Client: My target is a bacterial Bro-N domain-containing protein, possibly just one domain of it. Where does my nanobody sit on it?

Target: MDTHLAVFEGKQIRKLMHHGEWWFSVTDICTVLTESPDGGAYWRKLKQRLLEEGSQVVTFCHGLKLEASDGKKYETDCANTEGVFRIIQSIP

Starting nanobody: QVQLVESGGGLVQAGGSLRLSCAASGFTYRILYRAWYRQAPGKEREWVAAIIIIGNSTKYADSVKGRFTISRDNAKNTVYLQMNSLKPEDTAVYYCYVLGRGHYWGQGTQVTVSA

Consultant: It covers a site made of helices, strands and adjoining loops. Numbering is sequential along each chain, not by an antibody scheme. Every structure and binding change here is computed, and none is measured in the lab.

Client: What does R101G do, in the nanobody's CDR3?

Consultant: It is predicted to be damaging. Arg101 rests against the target's Glu35, and with glycine there the mutant has no reliable pose. Losing a positive side chain beside an acidic one may be the cause. The starting design remains the parent, the best so far and the base for each new mutant.

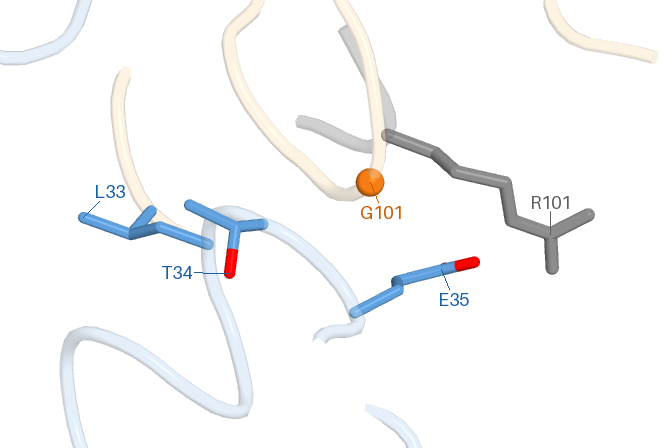
R101G near the target's Leu33, Thr34 and Glu35, with the old side chain gray, the new one orange and target residues blue. Dashes in these pictures mark polar contacts in a single prediction; the text goes by what most predictions agree on, which may be fewer bonds.

Client: And L32V/G100Q, in CDR1 and CDR3?

Consultant: Predicted binding is stronger, so this becomes the parent. The binder's smaller Val32 keeps the target's Phe8 and Leu33 but loses the target's Val32, while Gln100 only grazes the site. Around the target's Phe85, binder Ala50 and Ser57 make contact and Trp47 drops away. The interface seems to resettle, and neither substitution can be credited alone.

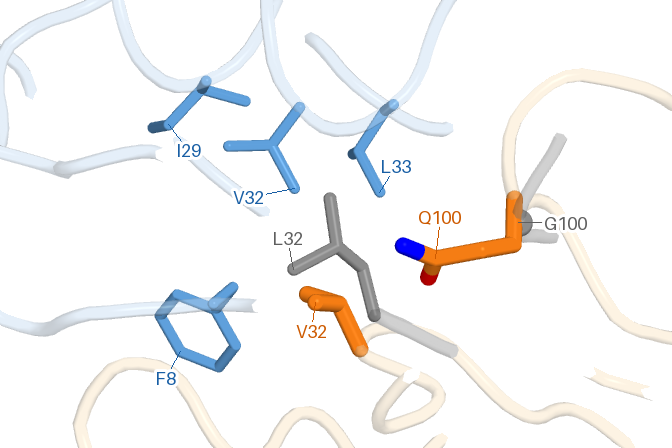
L32V/G100Q with the target's Phe8, Ile29, Val32 and Leu33.

Client: What about Y29S in CDR1?

Consultant: It is predicted to be tolerated. Serine lies against the target's Glu9 just as tyrosine does, so the ring appears to add little in this setting. The parent keeps Tyr29.

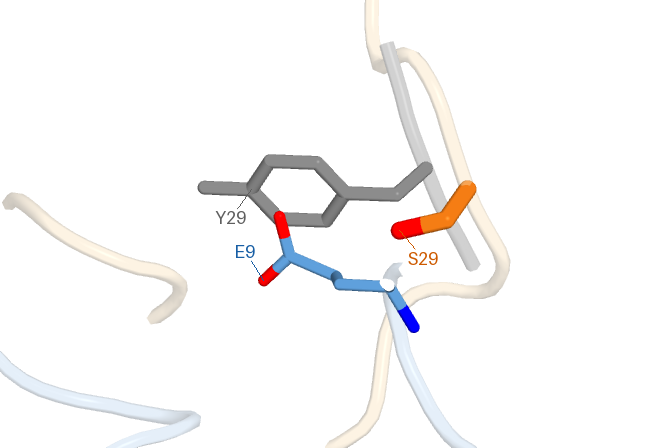
Y29S beside the target's Glu9.

Client: And its neighbor, R30S?

Consultant: Predicted binding is about the same, and the substitution is not kept. In this parent, Arg30 only brushes the target's Phe8 and Glu9. Serine packs against Phe8 and hydrogen-bonds to Glu9 through its own backbone, with no net benefit.

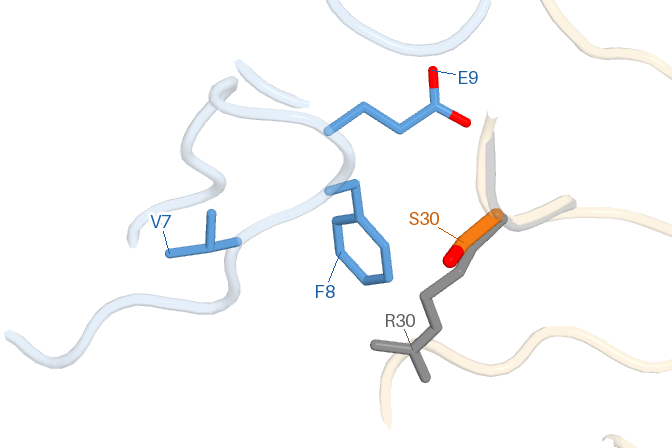
R30S with the target's Val7, Phe8 and Glu9.

Client: How does I54T/S57N fare in CDR2?

Consultant: It is predicted to be severely damaging, and is dropped. In the parent, Ile54 nestles against the target's Phe8, Ile13 and Phe24, and Ser57 meets Phe85. The mutant finds no dependable pose. A smaller, polar threonine plausibly suits that hydrophobic patch poorly, though asparagine may share the blame.

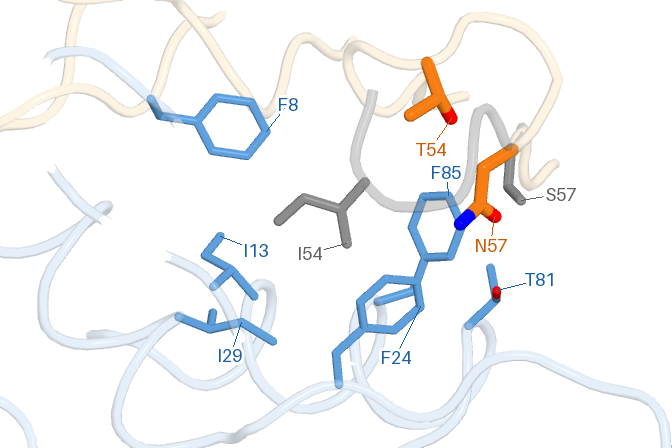
I54T/S57N laid onto the earlier design's pose, with the target's Phe8, Ile13, Phe24, Thr81 and Phe85.

Client: What does S57A do?

Consultant: This substitution is predicted to be advantageous and is carried forward. Alanine keeps serine's contact with the target's Phe85 and adds Thr81. A methyl group probably sits more comfortably against the aromatic ring than a hydroxyl, which is costly to strip of water.

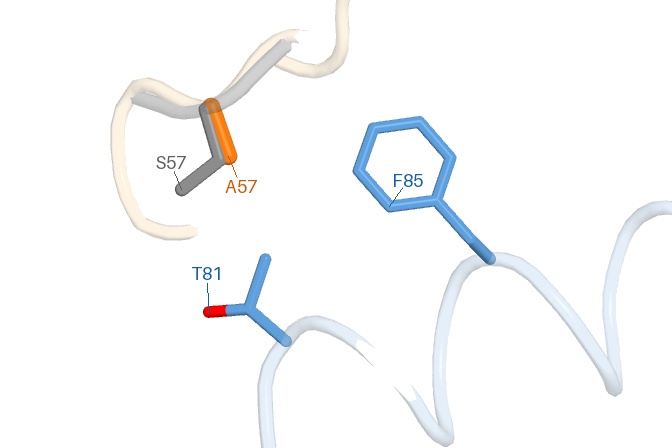
S57A against the target's Thr81 and Phe85.

Client: What happens with L99K/R101G in CDR3?

Consultant: Predicted binding is weaker, so the parent stands. Leu99 packs against the target's Ile91, whereas lysine contacts Ile88 and Ile91 and hydrogen-bonds to their backbones. Gly101 keeps arginine's backbone bond to the target's Leu33. The contacts don't explain the loss, although a charge among hydrophobic residues may be costly, and R101G alone was already unfavorable.

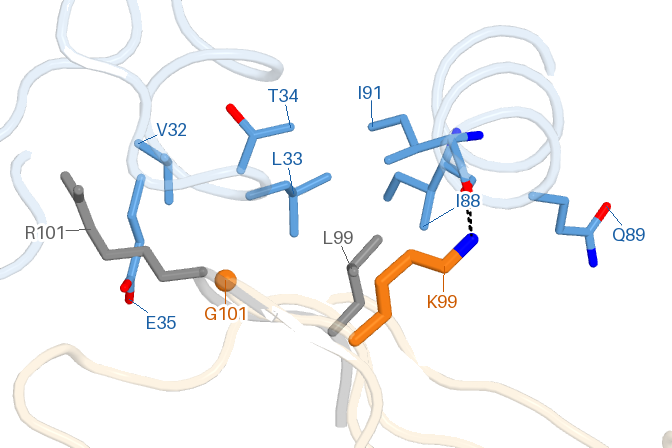
L99K/R101G with the target's Leu33, Glu35, Ile88 and Ile91.

Client: And Y29T/L99E?

Consultant: Predicted binding is far weaker, and neither substitution is kept. Thr29 contacts the target's Glu9, which tyrosine only skims. Glu99 gives up leucine's packing on Ile91 and hardly reaches Leu33, Ile88 or Ile91. A carboxylate in these hydrophobic surroundings is the likelier culprit, since a small residue at 29 was tolerated earlier.

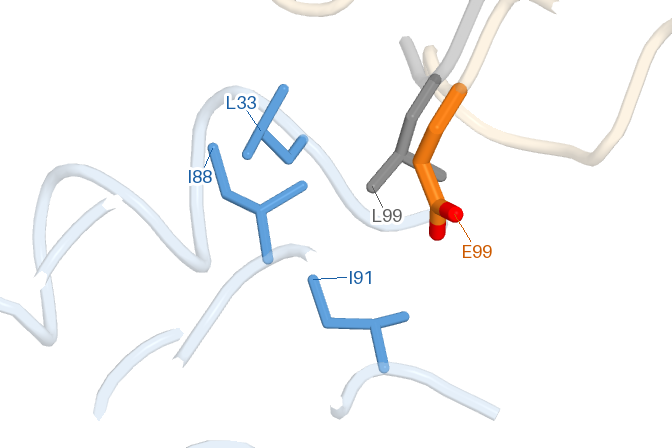
L99E near the target's Leu33, Ile88 and Ile91.

Client: What about G55I/L99I, in CDR2 and CDR3?

Consultant: The pair is predicted to be advantageous and gives a new parent. Ile55 packs against the target's Phe24, which glycine scarcely reaches, taking over that contact from Ile54. Ile99 trades leucine's hold on Ile91 for light contact with Leu33 and Ile88. Covering Phe24 is a plausible gain, but the two effects can't be separated. Binder Tyr29 also now meets the target's Glu35.

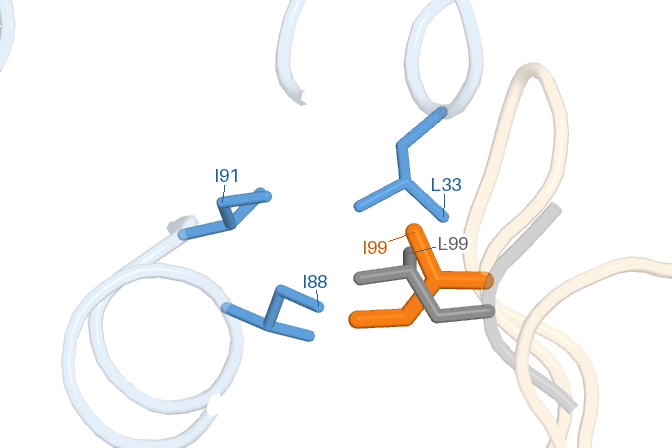
L99I with the target's Leu33, Ile88 and Ile91.

Client: What does Y29S do in this parent?

Consultant: Here predicted binding is stronger, and Ser29 is kept. Tyrosine now lies against the target's Lys11 and Glu35, and serine replaces that packing with a hydrogen bond to Glu35. The same substitution made no difference when it faced Glu9, so its value seems to depend on where the loop sits.

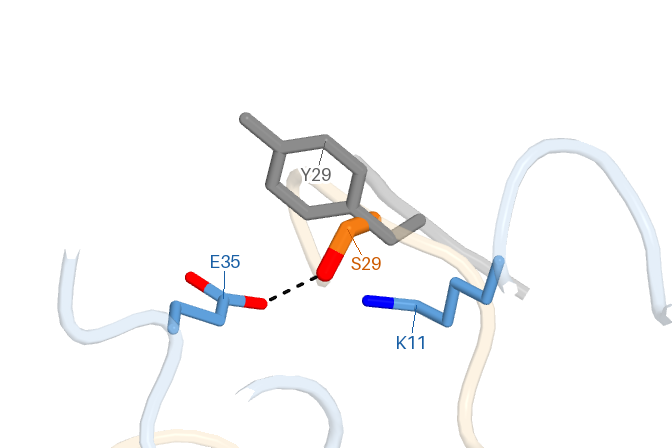
Y29S with the target's Lys11 and Glu35.

Client: And I54Q/Q100E?

Consultant: That mutant is predicted to be severely damaging and is set aside. Ile54 spreads across the target's Ala6, Val7, Phe8, Lys11, Gln12 and Ile13, while glutamine reaches only Phe8 and Leu33. Gln100 by now hydrogen-bonds to the target's Glu35 and Val32 backbone, but glutamate holds no lasting contact. It cannot donate those bonds and probably repels Glu35, so either substitution could be responsible.

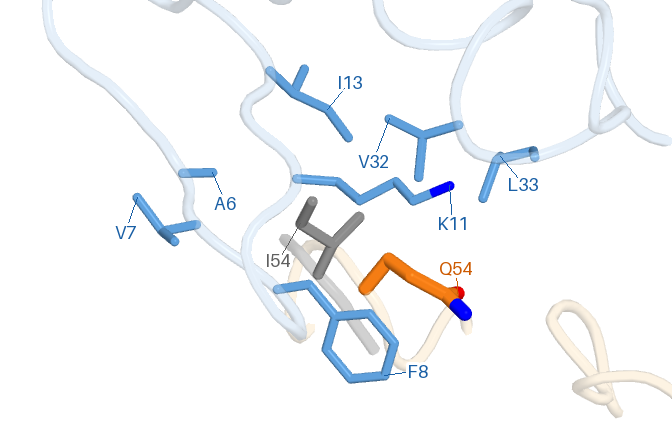
I54Q with the target's Ala6, Val7, Phe8, Lys11, Ile13 and Leu33.

Client: How about R30S/I53S, in CDR1 and CDR2?

Consultant: Predicted binding is stronger, and both join the parent. Ser30 gives up arginine's salt bridge to the target's Glu9, but packs on Phe8, hydrogen-bonds to the Glu9 backbone and uses its own backbone to bond with Lys11. Ser53 touches Phe8 as isoleucine does. Binder Ser29 gains a bond to Lys11, and Arg101 a salt bridge to Glu35. Smaller side chains may let the loops settle closer, though R30S alone made no difference in an earlier parent.

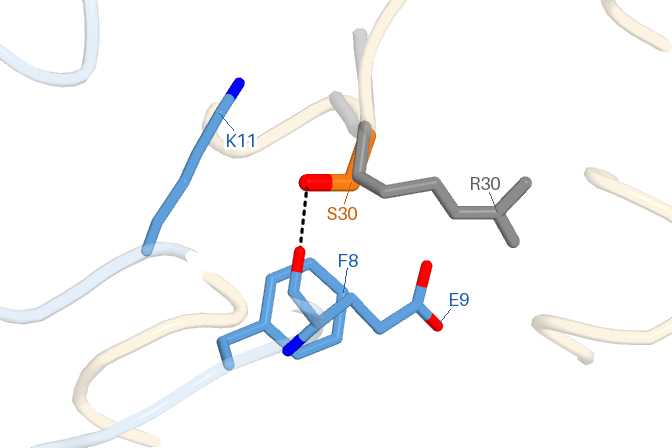
R30S with the target's Phe8, Glu9 and Lys11.

Client: What is the effect of Y33H/R101Q?

Consultant: It is predicted to be damaging, so the parent is unchanged. In CDR1, Tyr33 spans the target's Phe85 and Ile88, whereas histidine keeps only Ile88. Gln101 hydrogen-bonds to the target's Glu35 but loses the salt bridge, the Thr34 contact and the backbone bond to Leu33. Reduced aromatic packing and the missing charge could both matter.

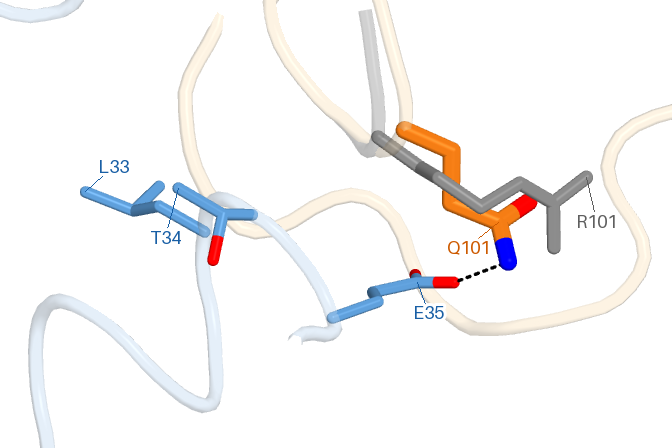
R101Q with the target's Leu33, Thr34 and Glu35.

Client: And R101K/H103Q in CDR3?

Consultant: These are predicted to be tolerated, but are not adopted. Lys101 keeps the backbone bond to the target's Leu33 and stays against Glu35, without the salt bridge. His103 packs on the target's Ile91 and Pro92 and bonds to their backbones, while glutamine retains just the bond to Pro92. A positive charge near Glu35 may be enough at 101.

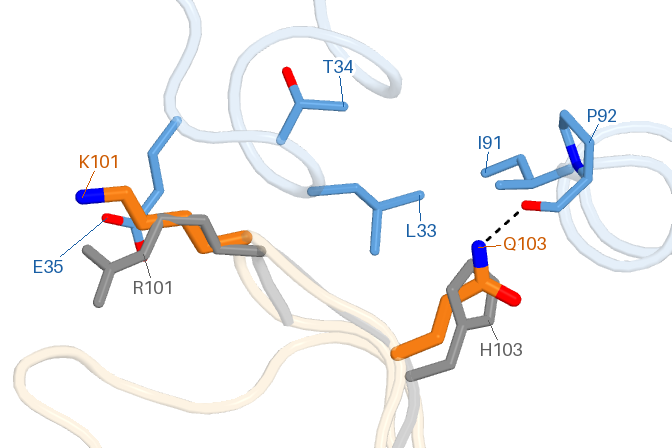
R101K/H103Q with the target's Leu33, Glu35, Ile91 and Pro92.

Client: What about T58W/H103I?

Consultant: Predicted binding hardly changes, and the parent stays. In CDR2, Trp58 only grazes the target's Phe85, as threonine does. Ile103 loses histidine's hydrogen bonds and makes faint contact with Ile91 and Pro92. Those bonds appear dispensable, unless new contacts, such as binder Trp47 on the target's Gln89, compensate.

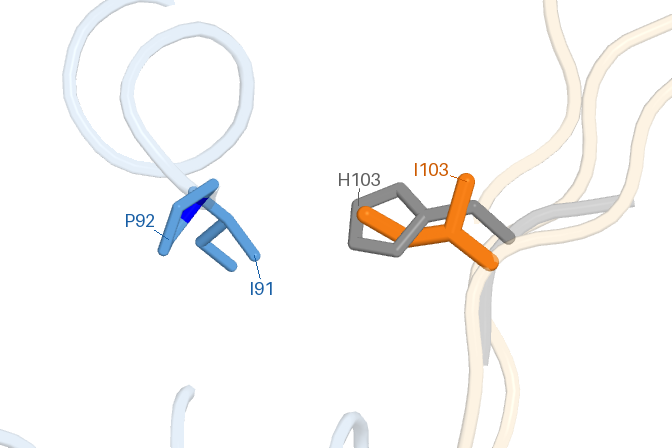
H103I beside the target's Ile91 and Pro92.

Client: What does V32I do in the nanobody?

Consultant: It is predicted to be tolerated and is not taken up. Valine contacts the target's Val32 and Leu33, and isoleucine shifts to Phe8, Lys11 and Leu33. Binder Ser30 loses its bond to the Glu9 backbone. The extra carbon seems to redistribute contacts without improving the fit.

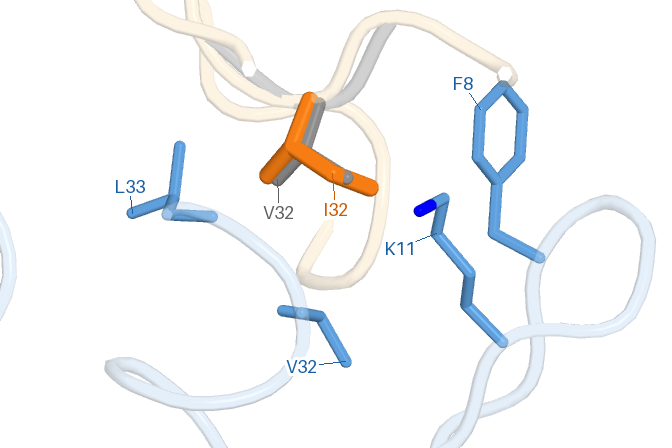
V32I with the target's Phe8, Lys11, Val32 and Leu33.

Client: And S53Q/I54W in CDR2?

Consultant: Predicted binding is much weaker, so the mutant is discarded. Gln53 still touches the target's Phe8. Trp54 keeps Phe8 and Ile13 but loses isoleucine's contacts with Ala6, Lys11 and Gln12. Binder Ser29 and Ser30 also lose their hydrogen bonds to Lys11 and Glu9. The added bulk may push CDR1 off this part of the target, suggesting that shape matters as well as hydrophobicity.

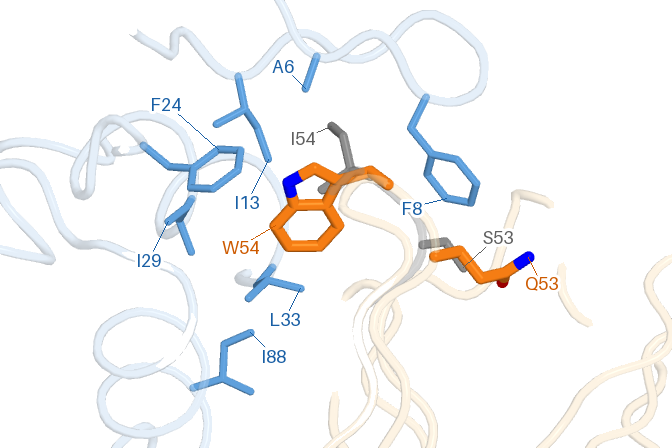
S53Q/I54W with the target's Ala6, Phe8, Ile13 and Phe24.

Client: What about S29F/H103N?

Consultant: The combination is predicted to be damaging and is not kept. Phe29 rests on the target's Glu35 but cannot make serine's hydrogen bonds to it and Lys11, and binder Ser30 loses its bonds too. Asn103 keeps only the bond to the Pro92 backbone, like the tolerated glutamine, which makes phenylalanine the likelier cause.

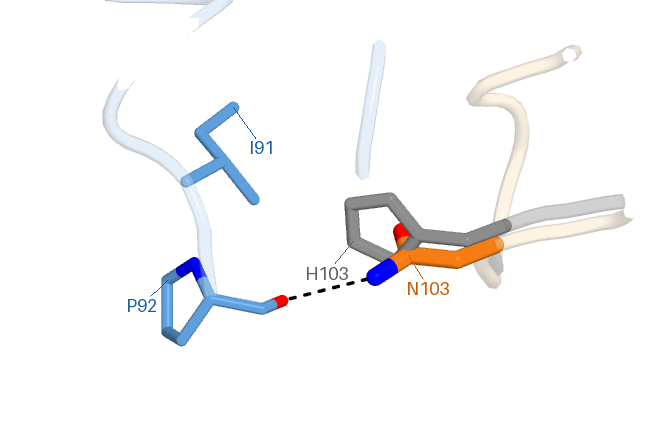
H103N with the target's Ile91 and Pro92.

Client: Which design is best overall?

Consultant: The parent carrying Y29S/R30S/L32V/I53S/G55I/S57A/L99I/G100Q. Its predicted binding is far stronger than the starting design's, and its interface is modelled with confidence.

Final nanobody: QVQLVESGGGLVQAGGSLRLSCAASGFTSSIVYRAWYRQAPGKEREWVAAIISIINATKYADSVKGRFTISRDNAKNTVYLQMNSLKPEDTAVYYCYVIQRGHYWGQGTQVTVSA

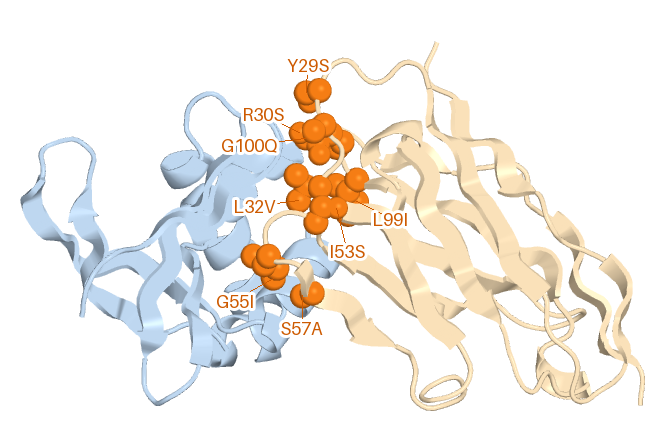
The whole final complex, with the target pale blue, the binder pale orange and side chains that differ from the start as orange spheres.

Client: So what does this target want from a binder?

Consultant: The predictions favor well-fitted hydrophobic contacts bordered by hydrogen bonds. Binder Ile54 covers the target's strand surface around Phe8 and Ile13, with Ile55 on Phe24. Binder Tyr33, Ile52 and Ala57 gather on the helix bearing Phe85 and Ile88, and aliphatic residues at 32 and 99 meet the target's Leu33.

At the polar edge, they favor serines at binder positions 29 and 30, bonding with the target's Glu9, Lys11 and Glu35. Glu35 also suits a hydrogen-bond donor at 100 and a positive side chain at 101. Positions 58 and 103 appear more forgiving.

They disfavor polar or oversized residues at 54, charges at 99, an acid at 100, an aromatic ring at 29 in the final pose, and loss of the charge at 101. Most of these warnings come from paired substitutions, so the blame on any one residue remains an inference.